Q: The target is a nicotinamidase from Bacteroidales.

Target sequence: MRRMLLIVDPQYDFITGSLAVAGAEEAMNSLANYITESDGKYEVKVLTADSHPANHMSFVENGGLWNAHCIEGTPGAAIWQPVMRALISTQGDTILLKKGTDTATEEYSIFKNSDAAVRIKEIIRRHGIDIIDLCGIAGDVCVLDTLNDGRRLFGDGMFNVLADYSPSIDGGAPLQSAINSLQEKGR

Starting binder: MEEKLKKLKALAELLREAHPDRDENIEKIIEKLKKAVESGESEYLEVLAEYYKALKEYRKNRDEESLDKAARLLSEVFQMRSVEEALEELESR

Predicted structure:
Amino acid sequence: MRRMLLIVDPQYDFITGSLAVAGAEEAMNSLANYITESDGKYEVKVLTADSHPANHMSFVENGGLWNAHCIEGTPGAAIWQPVMRALISTQGDTILLKKGTDTATEEYSIFKNSDAAVRIKEIIRRHGIDIIDLCGIAGDVCVLDTLNDGRRLFGDGMFNVLADYSPSIDGGAPLQSAINSLQEKGR
Amino acid sequence: MEEKLKKLKALAELLREAHPDRDENIEKIIEKLKKAVESGESEYLEVLAEYYKALKEYRKNRDEESLDKAARLLSEVFQMRSVEEALEELESR
């Protein structure tokens, strides 16, 4: 069984910064420990990150839903260092992908970025990936949207959600419902 | 000019050493790096080289200082562009 780890948006703004998610710091520190303890489990480890221009459509001052966050080149957009250290210290290629770089486009899911989607398909083929372990921030937003897109692209059997490392903004019931759906299908 | 080429060859060897599964010809890596320099990415490549030097030191010694340095440098490189995006962009061109 050849595995990919797919980590969504483990960034300072979602952990301690302008759009901090409750429980995210503990969850991301636990994720870092998990990556280290699971050394050798993953053929490849992929991480996505919001990298917004300063005038991104998603910000409340521009009519969007969210406080300004993950602005390119700022500390808030940076990757949580314990996770970065864990990725460097463990086996398997580390691949870092940006999303949300167009001023006019919201990309909760990395698969909404057509270039990134093509790259991930090639990574899956190159490494012979059978299972994608998915986690990150936020469980009921970007992780859920990534799961929904991924299931449409690759089928239900491809995905496993690491719920303990997927802190949610609003309780996570939608993510849990999606997880239950996968377990019923895959048994 | 000779010093720049020496640096590019060193980075190409670091890249090949760090990613043995990619099985890429060293001369092709060097040509891609030259192309990046010509397109104005010299600062990016300098930070990238420092990252791979720190990564190599960490893999040899497994010391916390080299790991911290590699993690910081990879974050800096990613703020500029991802290592994999840079390599794949050059490869696809």

A: Every structure and binding change here is a computational prediction, not an observation.

Q: Round 1 is L74F+R81N+S92E. Binder L74, in helix 4, rests on target M84, I88 and L96; R81, in helix 5, grazes target K98; loop residue S92 has no steady partner. Good or bad for predicted binding?

A: Good, and this becomes the incumbent. F74 lies against target M84, T94 and L96, N81 hydrogen-bonds to K98, and E92 brushes R126. The ring may fill that hydrophobic patch better, while losing R81 may ease repulsion with K98.

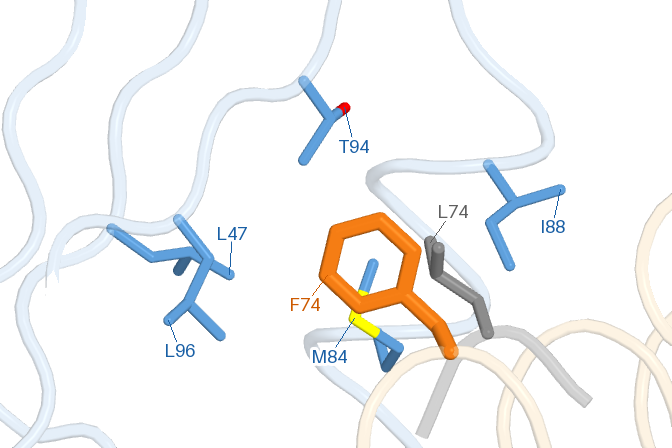
L74F beside target M84, T94 and L96, with the old side chain gray, the new one orange and target residues blue. Each close-up shows one of several predicted models, with close polar atoms joined by dashes; only those that persist from model to model count as bonds in the text.

Q: Round 2 is V77I+N81R+E88R. V77, in helix 4, makes no stable contact, N81 bonds to target K98, and E88, in helix 5, salt-bridges target R119. Would the model expect help or harm?

A: Considerable harm. R81 loses the hydrogen bond and R88 faces the like-charged target R119. Trading two favorable polar contacts for extra positive charge probably costs binding.

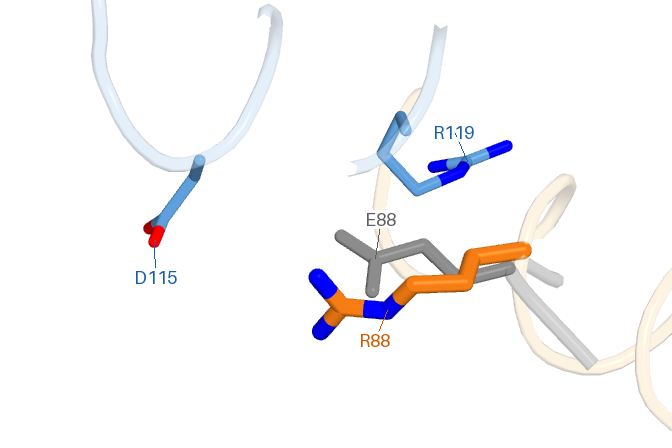
E88R beside target D115 and R119.

Q: Round 3 is R22Q+A71L+F78W. Loop residue R22 lacks a steady partner. In helix 4, A71 nestles against target M84 and R85, and F78 skims K98. Is the prediction affinity-enhancing, affinity-reducing or neutral?

A: Strongly affinity-reducing, with no reliable complex. Leucine may be too large for alanine's niche.

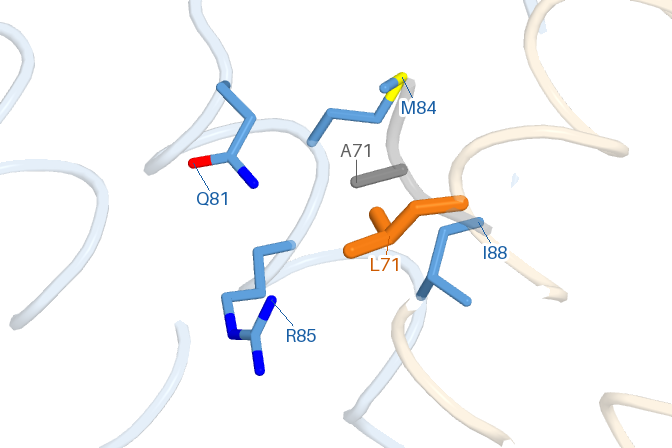
A71L beside target M84 and R85.

Q: Round 4 is E91L+E92W. E91, in helix 5, touches target I95, salt-bridges R119 and makes a backbone hydrogen bond with R126, which E92 brushes. Good or bad in the model?

A: Bad. W92 leans on target R119, but L91 loses its contacts and binder E84 loses its bridge to R119. This arginine-rich edge seems to prefer these acids to hydrophobic groups.

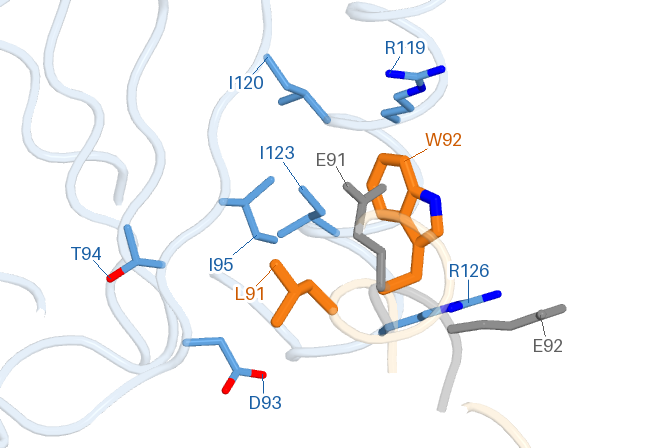
E91L+E92W near target I95, R119 and R126.

Q: Round 5 is E64N+D68L+R72S, all in helix 4. E64 and D68 salt-bridge target R85; D68 also has a backbone hydrogen bond with Q81, which R72 grazes. Is this predicted to help or hurt?

A: Hurt badly, leaving no convincing placement. Removing both acidic partners of target R85 is the likely cause.

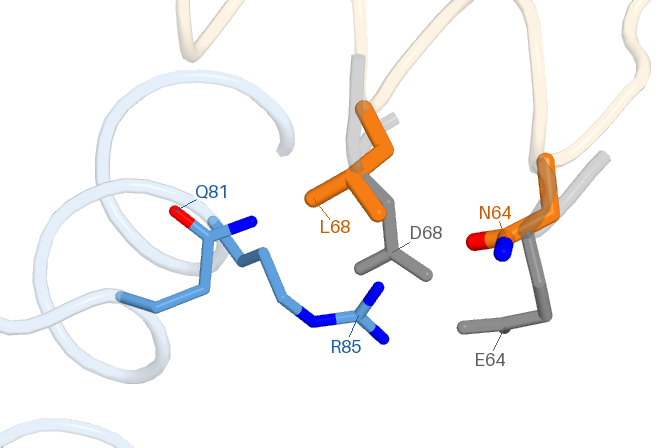
D68L+E64N laid onto the earlier design's pose, near target Q81 and R85.

Q: Round 6 is D68L+Q79I. D68 holds target Q81 and R85, while loop residue Q79 hydrogen-bonds to the backbone of target G73 and, through a backbone bond, to K98. How does the predicted affinity classify?

A: Sharply reduced, without a trustworthy pose. Keeping E64 does not rescue it, though branched isoleucine may also fit the loop poorly.

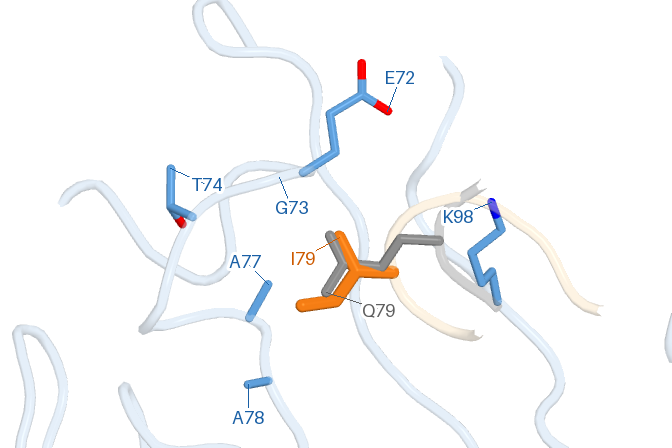
Q79I laid onto the earlier design's pose, near target G73 and K98.

Q: Round 7 is R22H+D68R+E88A. R22 is free, D68 pairs with target R85, and E88 with target R119. Good or bad for computed binding?

A: Very bad; the model cannot place the binder reliably. Two salt-bridging acids go, and R68 would presumably repel target R85.

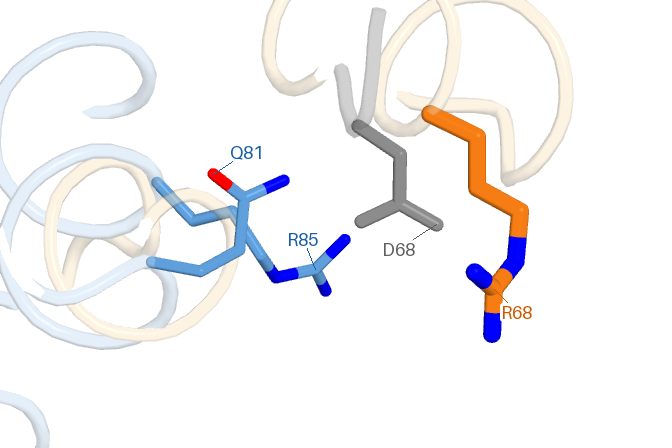
D68R laid onto the earlier design's pose, near target Q81 and R85.

Q: Round 8 is S75E+E84K+E88Q. S75, in helix 4, touches target A78 and hydrogen-bonds to the I79 backbone. E84, in helix 5, bridges target K98 and R119, and E88 bridges R119. Help or hurt, as modelled?

A: Hurt, by a lot. E75 keeps the hydrogen bond, but K84 only grazes target D115 and R119, and Q88 disengages. The lost salt bridges probably matter, and binder D68 and A71 shed contacts too.

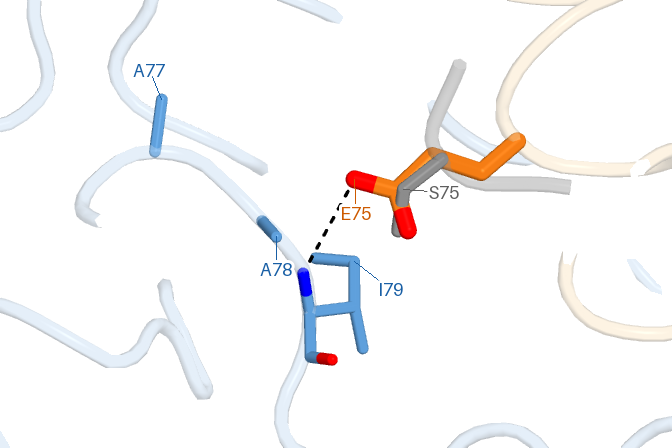
S75E beside target A78 and I79.

Q: Round 9 is H19Y+Q79M, both in loops. H19 has no steady partner; Q79 bonds to target G73 and K98. Is predicted affinity enhanced, reduced or unchanged?

A: Enhanced, giving a new incumbent. M79 keeps the backbone bond with target K98 and settles against A77, I79, L96 and K98, suggesting that a flexible nonpolar chain suits this pocket. Y19 makes no lasting contact but could contribute indirectly.

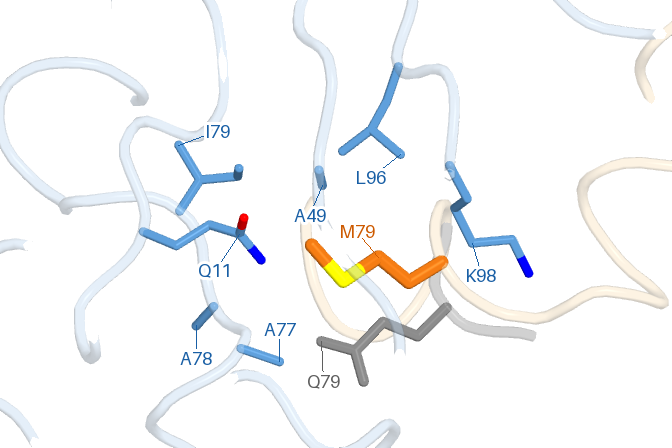
Q79M among target A77, I79, L96 and K98.

Q: Round 10 is L67D+D68W+A70Y, in helix 4. L67 lies on target R85, I88 and S89, D68 holds Q81 and R85, and A70 skims I88. Is the forecast good or bad?

A: Very bad, with no dependable complex. Charge replaces a hydrophobic contact, a salt bridge goes, and two large rings may crowd the target helix.

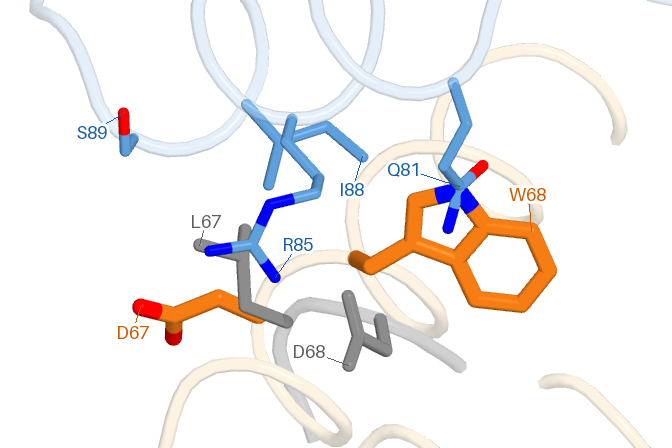
D68W+L67D laid onto the earlier design's pose, near target R85, I88 and S89.

Q: Round 11 is A71L+R72H+S75D. A71 sits against target M84 and R85, R72 grazes Q81, and S75 meets A78 and I79. Should this help or hurt the predicted interaction?

A: Hurt greatly; no credible pose emerges. Enlarging two small, closely fitted residues may keep helix 4 from seating.

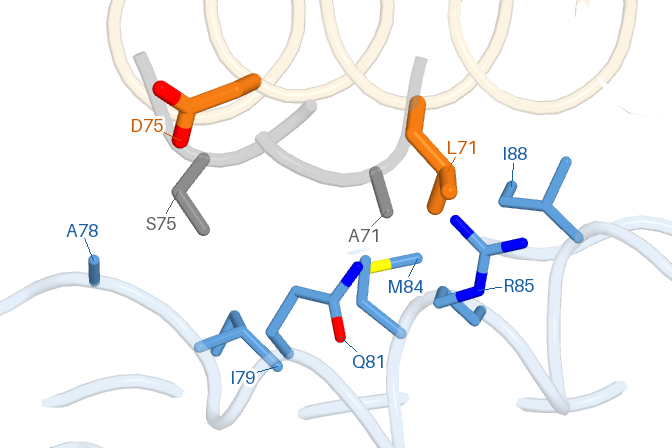
A71L+S75D near target A78, I79, M84 and R85.

Q: Round 12 is A71V+F78S. A71 contacts target M84 and R85, and F78 now just brushes L96. Which affinity class does the model give?

A: Strongly reducing. The binder shifts, V71 meets target R85 and I88 instead, and S78 gains a backbone bond with K98. Even valine may be too bulky, although losing the ring could also move the binder.

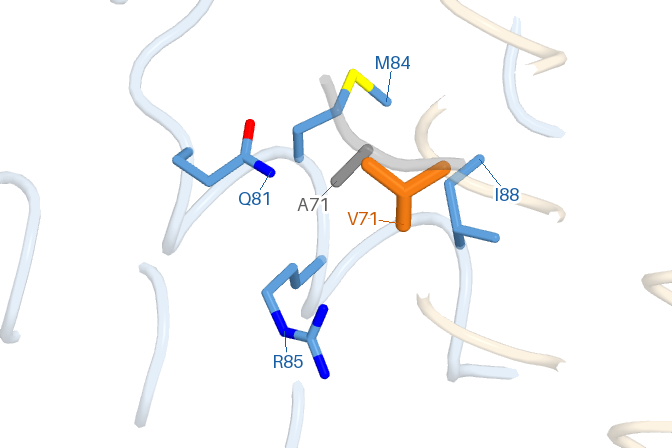
A71V near target M84, R85 and I88.

Q: Round 13 is A70L+F78E. A70 lightly touches target I88, and F78 target L96. Good or bad for modelled binding?

A: Very bad. Both new residues press more closely on those partners, but binder F74 loses target L96 and binder Y58 loses S89. A carboxylate against leucine is probably a poor match.

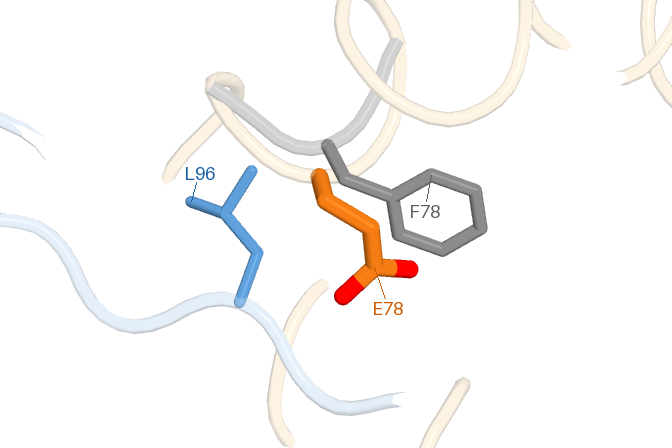
F78E beside target L96.

Q: Round 14 is K6E+M80I+E88K. K6, in helix 1, has no steady partner, nor does E88 in this incumbent; loop residue M80 grazes target K98. Is help or harm expected?

A: Help, and this becomes the incumbent. K88 salt-bridges target D115 while lying against the like-charged R119; E6 and I80 add no contacts. The new bridge may explain the gain, but the swaps are not separated. The arginine in round 2 made no such bridge.

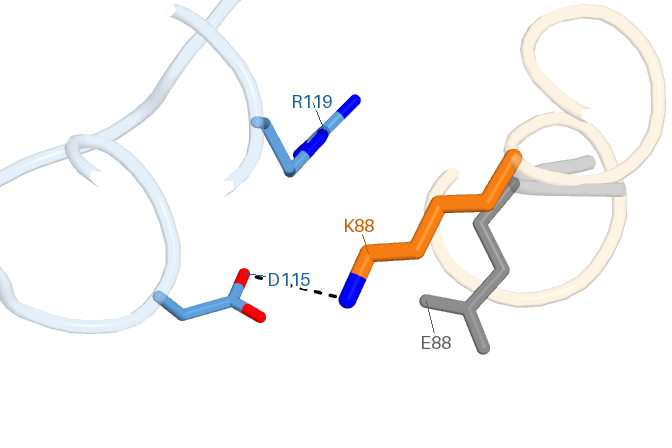
E88K beside target D115 and R119.

Q: Round 15 is L67P+F74I+F78W. L67 covers target R85, I88 and S89, F74 covers M84 and L96, and F78 skims L96. Enhancing, reducing or neutral for predicted affinity?

A: Heavily reducing, with no reliable placement. Proline probably disrupts helix 4, and the other swaps reshape its hydrophobic face.

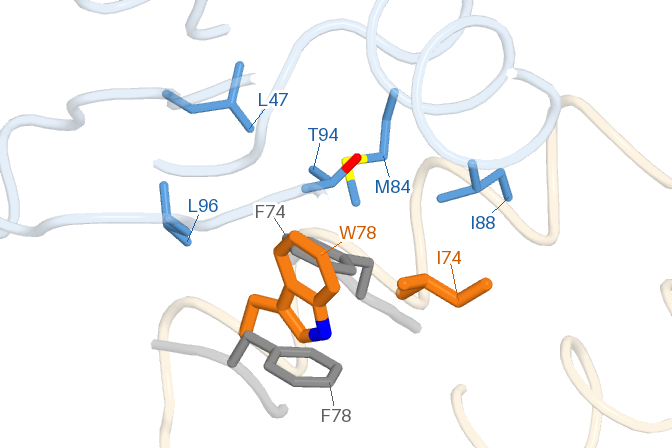
F78W+F74I near target M84 and L96.

Q: Round 16 is A70S+S75E. A70 grazes target I88; S75 touches A78 and bonds to the I79 backbone. Good or bad, by prediction?

A: Very bad. S70 still grazes target I88, while E75 keeps the bond and reaches M84. The pose shifts and binder A71 loses its packing, so the longer glutamate may pry helix 4 away.

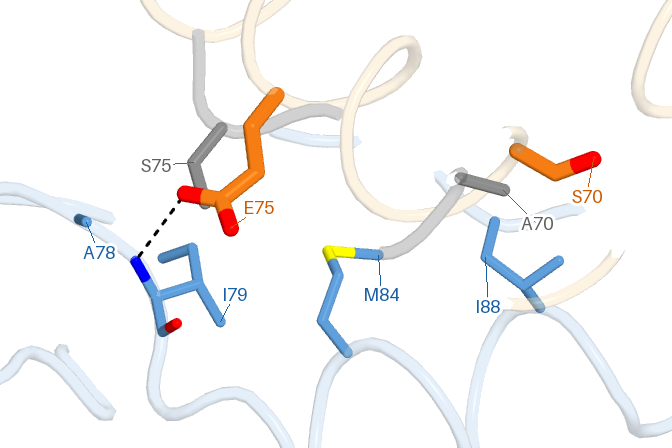
S75E+A70S near target I79, M84 and I88.

Q: Round 17 is L55Y+F78Y+K88I. L55, in helix 3, brushes target I88, F78 brushes L96, and K88 bridges D115. Does the model say help or hurt?

A: Hurt substantially. Y55 rests on target I88, Y78 on L96, and I88 of the binder on I95, L97 and R119. That packing apparently cannot repay the lost bridges from binder positions 84, 88 and 91.

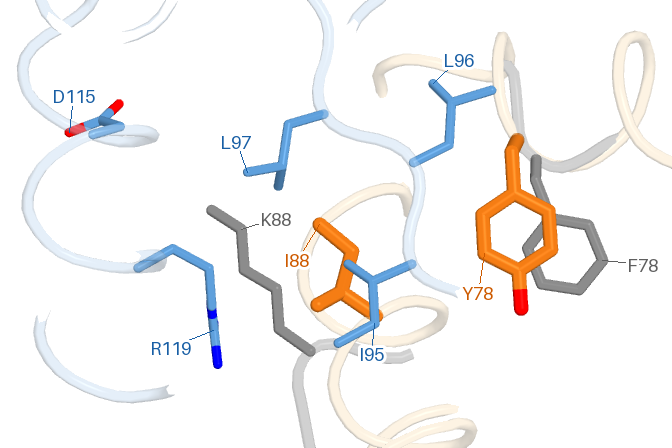
K88I+F78Y near target I95, L96, D115 and R119.

Q: Round 18 is R62N+D68Q+M79Y. Loop residue R62 grazes target S89, D68 holds Q81 and R85, and M79 contacts I79, L96 and K98. How is the computed affinity classed?

A: Greatly reduced, with no convincing complex. Glutamine cannot form the salt bridge, and rigid tyrosine may not fit methionine's pocket.

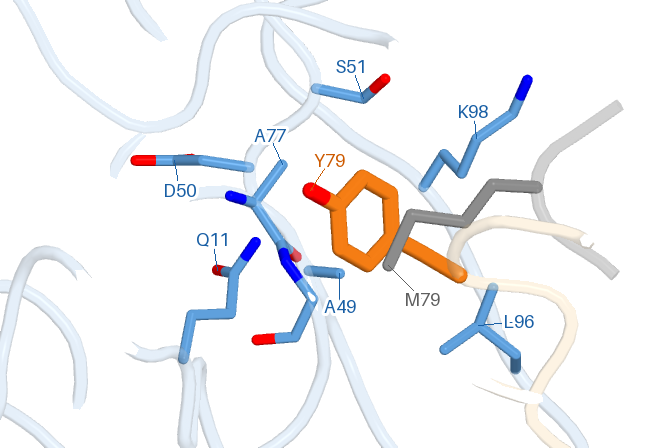
M79Y laid onto the earlier design's pose, near target A77, L96 and K98.

Q: Which design is best overall?

A: The round 14 incumbent, which carries the swaps from rounds 1, 9 and 14. It has a confidently modelled interface and is predicted to bind far better than the start.

Final binder: MEEKLEKLKALAELLREAYPDRDENIEKIIEKLKKAVESGESEYLEVLAEYYKALKEYRKNRDEESLDKAARLFSEVFMINSVEEALKELEER

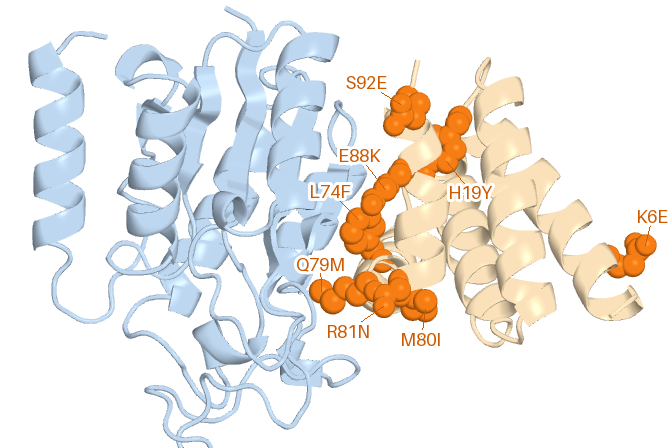
The final complex, with the target pale blue, the binder pale orange and side chains that differ from the start as orange spheres.

Q: What does this target want from a binder?

A: The predictions favor hydrophobic L67, F74 and M79 along the target surface from S89 and I88 through M84 to L96, with small A71 and S75 letting helix 4 sit close. They favor acids at binder positions 64 and 68 for target R85, and at 84 and 91 for target R119. N81 supplies a hydrogen bond to target K98, and K88 a bridge to D115.

They disfavor removing those acids, enlarging positions 71 or 75, and putting proline in helix 4. Every variant replacing F78 also fares much worse, which its light contact does not explain. Since swaps always come in groups, these preferences are inferences rather than isolated effects.